A histidine, set in a loop just ahead of a helix, marks the binding site on the target, a STAS domain-containing protein from Luteimonas. Much of the surrounding surface is helical and nonpolar, with polar and charged side chains scattered among the rest. The binder is a 74-residue minibinder. All structures and outcomes here reflect a prediction model's view of the interface, and none is a laboratory measurement.

Target sequence: MAVATLDRDLGIEASGALKTALAAHLHAPSVELDAGGVERVHTAGLQVLLAWWQARESAGRQTRWSGCSETLRSAAATLGLATALGLDGLDDTHTHNGEQPS

Starting binder sequence: MTEEEIREAYEFAEKHGSFLAELIREFGGDPELIRYILILKKLEDGNEDKPSEEERKIIRKVIFKYASYIFELQ

Backbone model:
């Protein structure tokens, strides 16, 4: 299981670095994506992220979230990309622990 | 699509990202890509700006249209 941790800043100037970081995990059979620390997002960063996610899905590789900040979830939802990024039904209060009595 | 809009999109893409510059150089004949890049220029990092419904349609269309290109250019 490979873990990819996204930087705090996914702004327009960081989108090239984001592409490079995600490319290192493009072919891994299984990746956990940790975006819990994302505080800034630009649409160009979402462009890169969706392209990466889609390429992995098309190749039958497993990708799942281990964390996703509200900033990133909100940006994806605004653009209508939440379903394509597998964010529908993601429970942000239980993301890192799936067993809570509440 | 005006010459000024095209020039503006190229200037922005070359300023802010190698992958955007490559994309516009390869596909700059596509007016939807030009509009997409102008929308990107309008949107700000960390700014809660929301694109219009029309702009969101263009964003989704272009993102999915060129998705396979983004990671096949290495």
């Amino acid at each position: 299981m490979a873990v990819a941790t996204l930087d705090r800043d996914l702004g327009i100037e960081a989108s090239g670095a984001l592409k490079t970081a995600l490319a290192a995990h493009l072919h891994a059979p299984s990746v956990e994506l940790d975006a819990g620390g994302v505080e800034r997002v630009h649409t160009a960063g979402l462009q890169v992220l969706l392209a990466w996610w889609q390429a992995r899905e098309s190749a039958g590789r497993q990708t799942r979230w281990s964390g996703c900040s509200e900033t990133l979830r909100s940006a994806a939802a605004t653009l209508g990309l939440a379903t394509a990024l597998g964010l529908d039904g993601l429970d942000d209060t239980h993301t890192h622990n799936g067993e809570q009595p509440s | 699509m005006t010459e000024e809009e095209i020039r503006e999109a190229y200037e922005f893409a070359e300023k802010h990202g190698s992958f955007l510059a490559e994309l516009i150089r390869e596909f700059g004949g596509d007016p939807e890509l030009i509009r997409y890049i102008l929308i990107l220029k309008k949107l700000e990092d960390g700014n809660e700006d929301k694109p219009s419904e029309e702009e969101r349609k263009i964003i989704r269309k272009v993102i999915f249209k060129y998705a396979s290109y983004i990671f096949e250019l290495q």

Each mutant is built on and compared with the template, meaning the best design so far, which is initially the starting binder.

The first mutant combines K50->T and I63->V. Binder K50, in a loop, rests on target T78, while I63, in the fourth helix, packs against target Q47 and L50. The pair is a large predicted loss for binding and is discarded. Binder T50 only grazes target T78, V63 keeps the partners of the isoleucine, and binder L43 loses its backbone hydrogen bond to target H42. Shorter side chains may fill the interface less well, but neither substitution can be blamed individually.

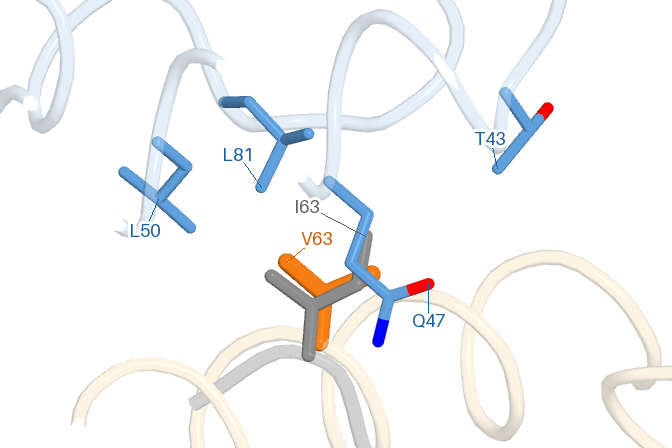
I63->V beside target T43, Q47, L50 and L81, with the old side chain in gray, the new one in orange and target residues in blue. Only one of the repeated predictions is pictured each time, with dashes for its possible hydrogen bonds; the discussion ignores those that don't recur across predictions.

L43->E alters the binder's third helix, where the leucine makes a backbone hydrogen bond to target H42. Carrying it, the binder is expected to attach more firmly, and this mutant becomes the template. Binder E43 packs on target H42 and T43 and hydrogen-bonds to both the backbone and side chain of T43. Nearby, binder E44 gains contact with target I12, while binder D45 loses its hydrogen bond there and moves away from the like-charged target D9. The carboxylate probably suits the start of this target helix, where exposed backbone amides favor an acceptor.

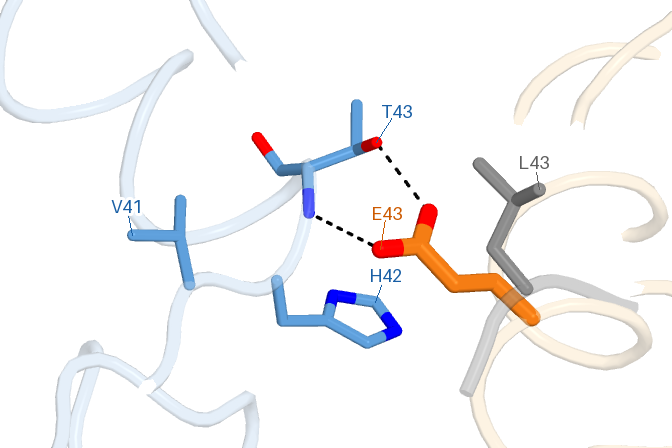
L43->E with target V41, H42 and T43.

I70->K replaces a fourth-helix residue that packs on target K19 and A51 and forms a backbone hydrogen bond to K19. Per the model, binding moves sharply downward, and the template stands. Binder K70 still touches target K19, but the hydrogen bond and the A51 contact are gone, and binder F71 leaves target L22. Trading nonpolar packing for a positive charge beside another lysine is the likely cost.

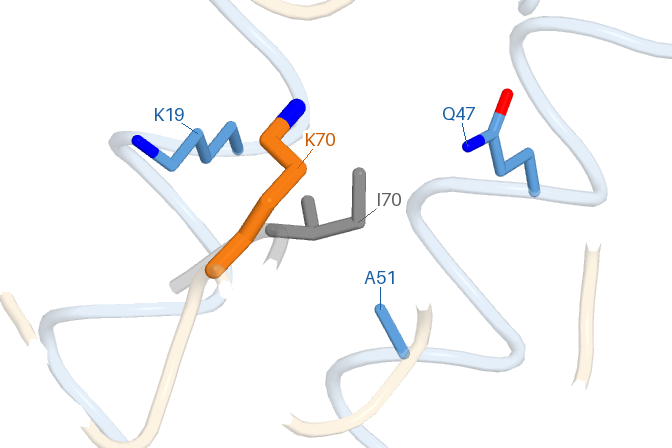
I70->K with target K19, Q47 and A51.

The next mutant pairs F19->W with D49->F. Binder F19, in the second helix, lies on target S15, Q47 and V48, and the loop residue D49 has no steady partner. In the prediction, this variant seems to bind more strongly than the template, which it replaces. Binder W19 keeps the earlier contacts, reaches target K19 and A44, and hydrogen-bonds to S15. Binder F49 merely brushes target T43 and L79, while binder P51 settles on target T78. The indole, with its larger surface and NH donor, is a plausible contributor, although neither substitution is tested alone.

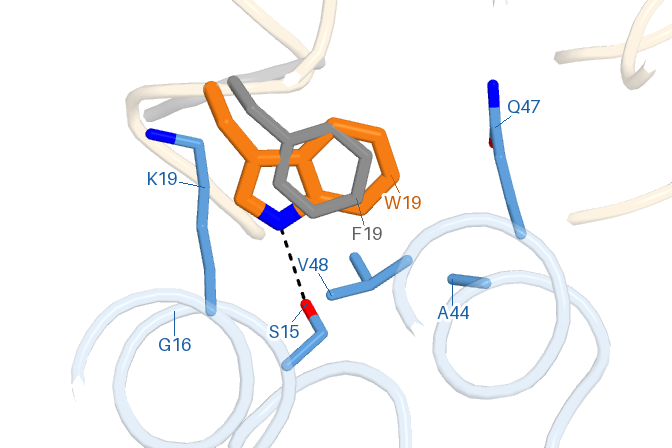
F19->W with target S15, G16, K19, A44, Q47 and V48.

A67->R lengthens a small fourth-helix residue that sits on target A51. The substitution is computed to be binding-neutral and is not kept. Binder R67 retains target A51 and extends to Q54, and binder I70 gains target V48, but binder F64 loses target L81. The position apparently has room for a long side chain, with gains and losses roughly balancing.

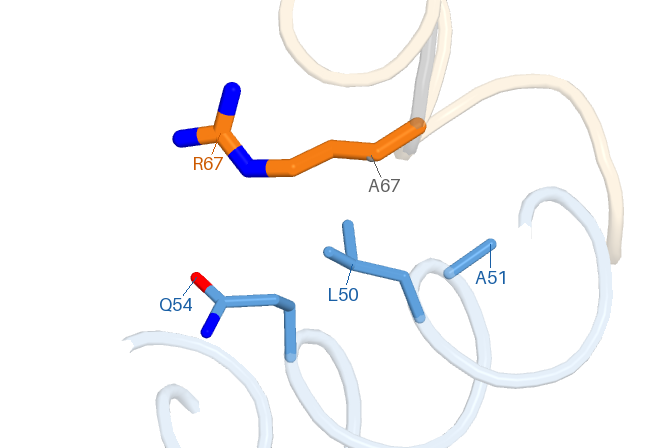
A67->R with target L50, A51 and Q54.

I63->L changes the branching of the binder residue that packs on target Q47 and L50. With it, the binder is predicted to attach about as firmly as before, so the template is unchanged. Binder L63 holds both partners and adds target L81, while binder I70 picks up target Q47. Either isomer appears to cover this largely nonpolar patch adequately.

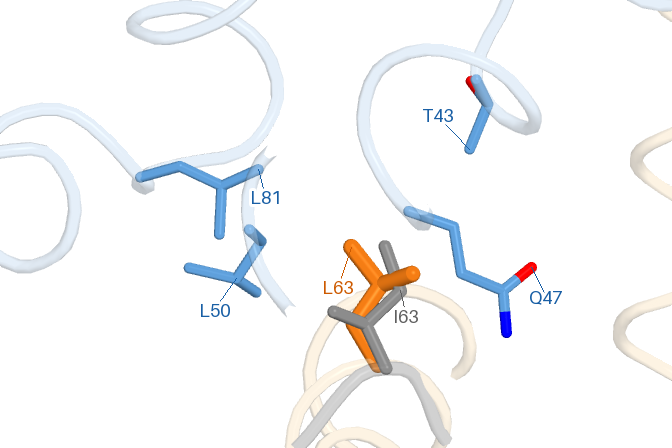
I63->L with target T43, Q47, L50 and L81.

E43->N and F49->H are introduced together. Binder E43 packs on target H42 and T43 and hydrogen-bonds to the latter, whereas binder F49 only skims target T43 and L79. Modelled binding falls far below that of the template, and both are dropped. Binder N43 scarcely reaches target H42 and T43, H49 has no stable contact, and binder H16 loses a hydrogen bond to target E13. The shorter, uncharged asparagine probably cannot reproduce the glutamate's bonds, though the change at position 49 may share the cost.

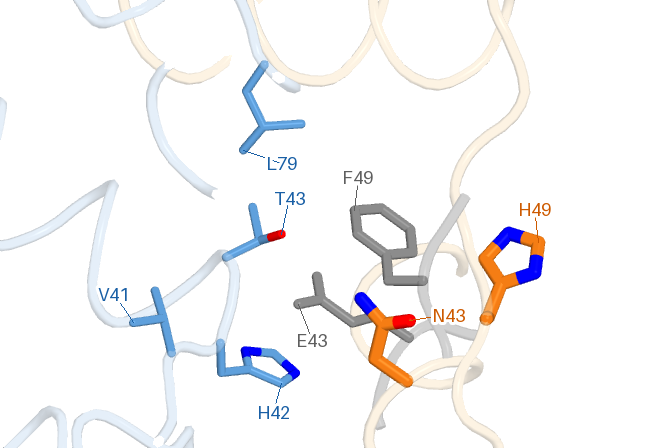
E43->N and F49->H with target V41, H42, T43 and L79.

Another mutant joins H16->N to I63->L. Binder H16, in the first helix, packs on target I12 and hydrogen-bonds to E13, and binder I63 lies against target Q47 and L50. The variant seems, by computation, to bind about as strongly as the template and is set aside. Binder N16 keeps only target I12, and L63 again adds target L81. These contacts alone leave open whether both changes are harmless or whether they offset each other.

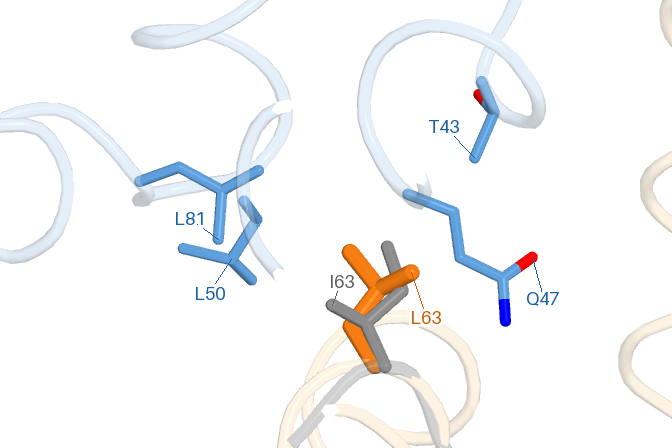
I63->L, in the mutant that also carries H16->N, with target T43, Q47, L50 and L81.

H16->N is then made by itself, removing the histidine that touches target I12 and E13. It is predicted to be neutral for binding, and the template stays. Binder N16 packs on target I12 without bonding to E13, and binder E44 now lies near that like-charged residue. The histidine's hydrogen bond therefore appears dispensable, and the preceding pair probably conceals no large trade-off.

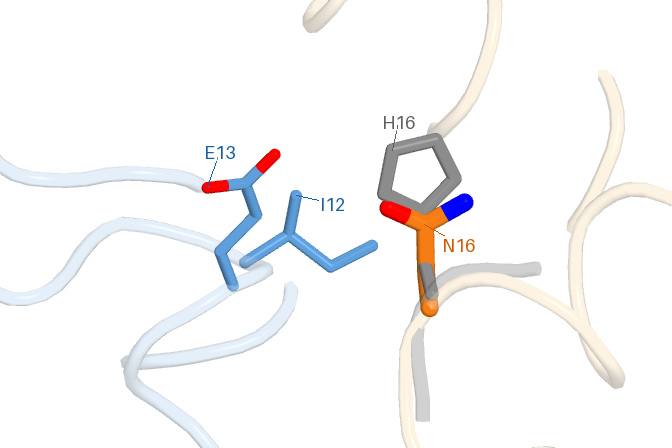
H16->N with target I12 and E13.

F71->W enlarges a loop residue near the binder's C terminus that nestles among target K19, L22, A23, L26, V48, A51 and W52. The binder carrying it is expected to attach less firmly, and the phenylalanine is retained. Binder W71 keeps these neighbors except target V48. The bulkier ring may be unable to seat as deeply in this mostly hydrophobic pocket.

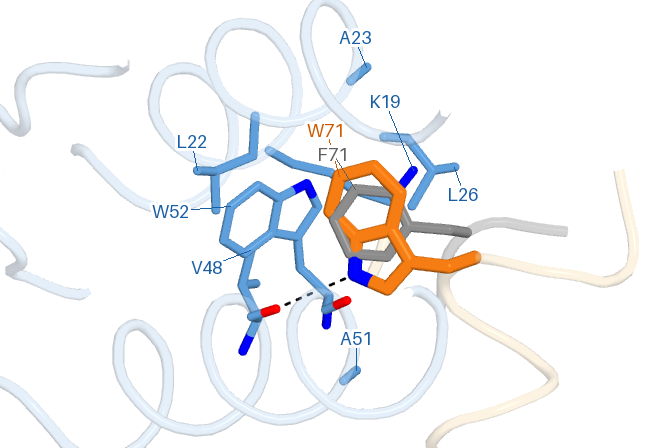
F71->W with target K19, L22, A23, L26, V48, A51 and W52.

I70->V trims the binder residue that packs on target K19 and A51 and bonds to K19 through the backbone. According to the model, binding moves neither up nor down appreciably, leaving the template in place. Binder V70 preserves the hydrogen bond and the contact with target A51, exchanging its packing on K19 for V48. A smaller branched, nonpolar side chain seems sufficient here.

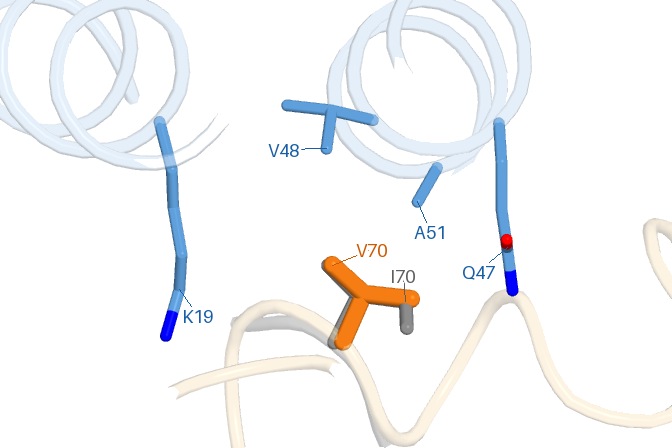
I70->V with target K19, Q47, V48 and A51.

F71->M removes the binder's aromatic ring from the pocket lined by target L22, L26, V48, W52 and their neighbors. This variant appears in the model to bind about as strongly as the template and is not adopted. Binder M71 touches only target K19, A23 and W52, and binder A67 leaves target A51. Meanwhile, binder I70 shifts from packing on target K19 to V48, and binder L73 gains a backbone hydrogen bond to K19. A flexible side chain may allow compensating adjustments that the rigid tryptophan does not.

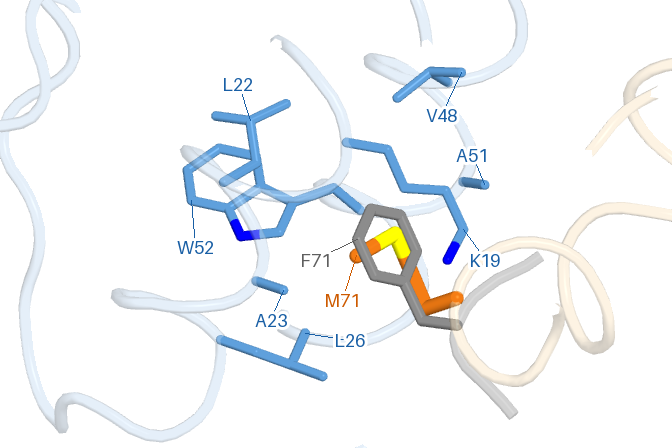
F71->M with target K19, L22, A23, L26, V48, A51 and W52.

G17->A is combined with E44->H. Binder G17, in a loop, has no lasting target contact, while E44, in the third helix, packs on target I12 and forms a salt bridge with target R40. The combination is binding-neutral in the prediction and is not carried forward. Binder A17 lightly touches target I12 and S15, and H44 stays on I12 while hydrogen-bonding to E13. One polar interaction may simply stand in for the other.

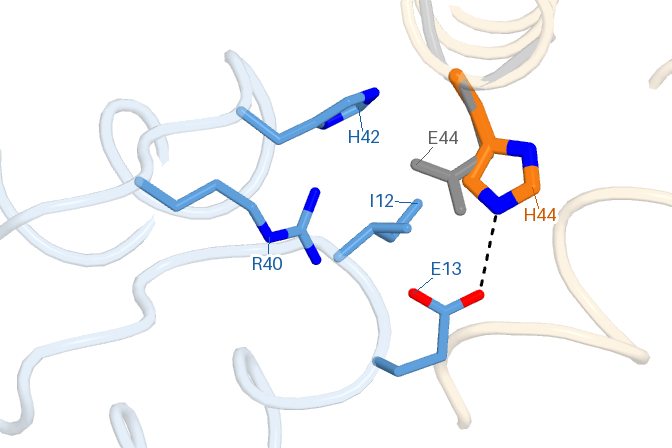
E44->H with target I12, E13, R40 and H42.

L40->V shortens a third-helix residue that packs on target H42 and T43 and makes a backbone hydrogen bond to H42. Carrying it, the binder is predicted to attach much less firmly, so the leucine remains. Binder V40 touches only target T43, with both the packing and the bond to H42 lost. Valine has less reach and is a poorer helix former, and either property could unsettle this part of the interface.

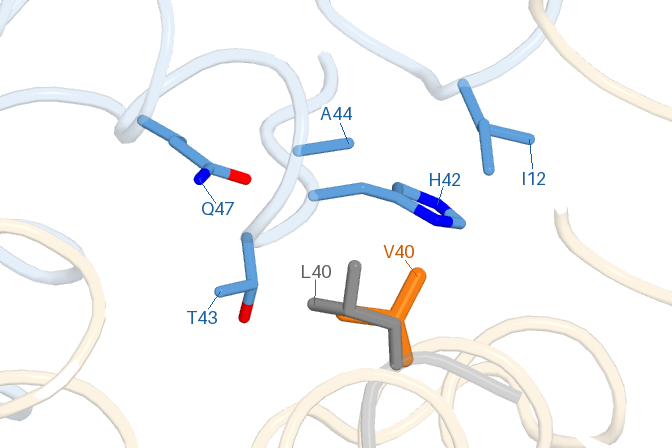
L40->V with target I12, H42, T43, A44 and Q47.

I70->K returns on the present template, in which the isoleucine still packs on target K19 and A51 and bonds to K19. Computed binding moves steeply downward, and the substitution is again discarded. This time binder K70 makes no steady target contact, and binder F71 loses target V48. The repeated result supports the inference that a positive charge is poorly suited to the surface around target K19.

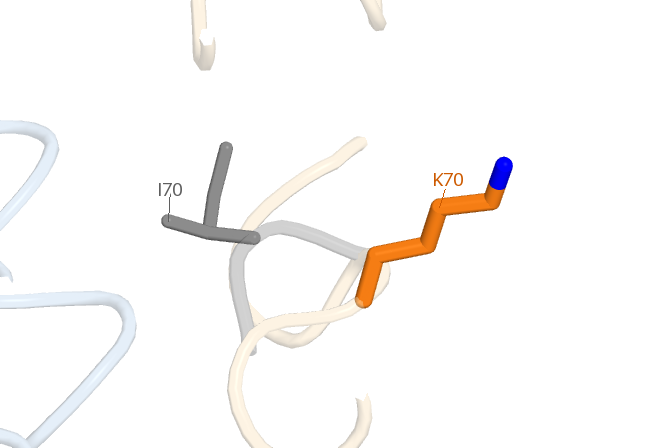
I70->K with the old binder laid onto the new pose, where no target residue is close enough to be drawn.

E43->K reverses the charge of the binder residue that packs on target H42 and T43 and hydrogen-bonds to T43. In the model, the variant seems to bind far less strongly than the template, which is retained. Binder K43 touches target H42 and bonds to the backbone of V41, but abandons T43. Farther away, binder R60 and H16 lose their hydrogen bonds to target L79 and E13, respectively. A lysine side chain cannot accept hydrogen bonds, so this result fits a preference for a carboxylate beside target T43.

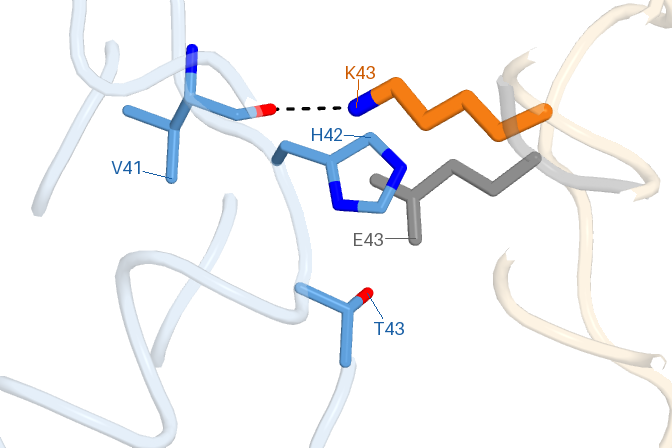
E43->K with target V41, H42 and T43.

H16->N and E44->H are made together. Both original binder residues pack on target I12, with H16 bonding to target E13 and E44 pairing with target R40. The double substitution is predicted to be binding-neutral, and the template holds. Both new residues stay on target I12, and H44 takes over the bond to E13. Binder N47 bonds to target R40, and binder F49 packs on target H42, while binder L40 exchanges H42 for target A44. Because L40 loses H42 here without evident penalty, that loss alone may not explain the L40->V result.

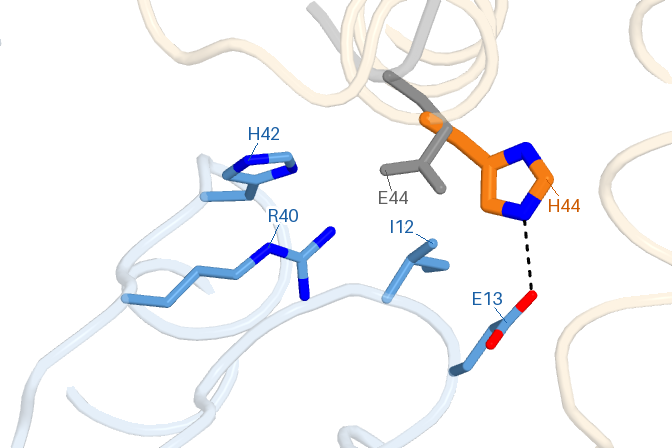
E44->H, in the mutant that also carries H16->N, with target I12, E13, R40 and H42.

The best design overall carries L43->E, F19->W and D49->F. It is predicted to bind far better than the starting binder, with a confidently modelled interface.

Final binder sequence: MTEEEIREAYEFAEKHGSWLAELIREFGGDPELIRYILILKKEEDGNEFKPSEEERKIIRKVIFKYASYIFELQ

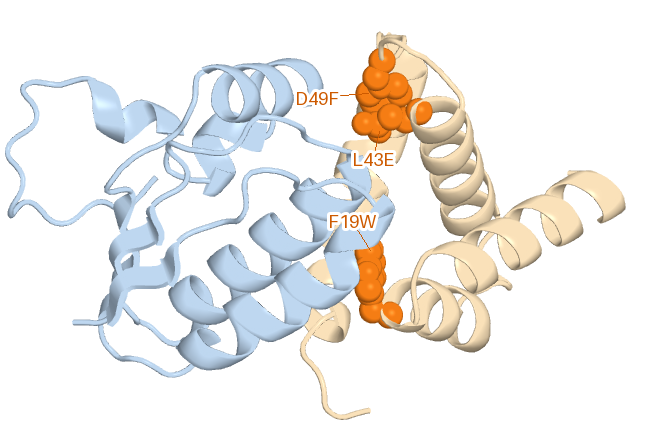
The whole final complex, with the target in pale blue, the binder in pale orange and side chains that differ from the start as orange spheres.

For this target, the predictions favor a glutamate at binder position 43, bonded to target T43, with leucine at position 40 beside target H42 and T43. They favor tryptophan at position 19, spanning target S15 to V48, although it is only assessed together with binder F49. Position 70 suits isoleucine or valine near target K19 and A51, and position 71 suits phenylalanine or methionine at the pocket by target W52. Position 63 accepts isoleucine or leucine against target Q47 and L50. Binder Y36, I59, R60 and F64 also form part of the modelled interface but are never varied, whereas positions 16, 44 and 67 tolerate the polar replacements tried.

The predictions disfavor lysine at binder position 43 or 70, valine at 40 and tryptophan at 71, as well as the pairs K50->T with I63->V and E43->N with F49->H. Overall, they favor a well-placed acidic residue at the start of the target's T43 helix and nonpolar side chains sized to the surface beyond it.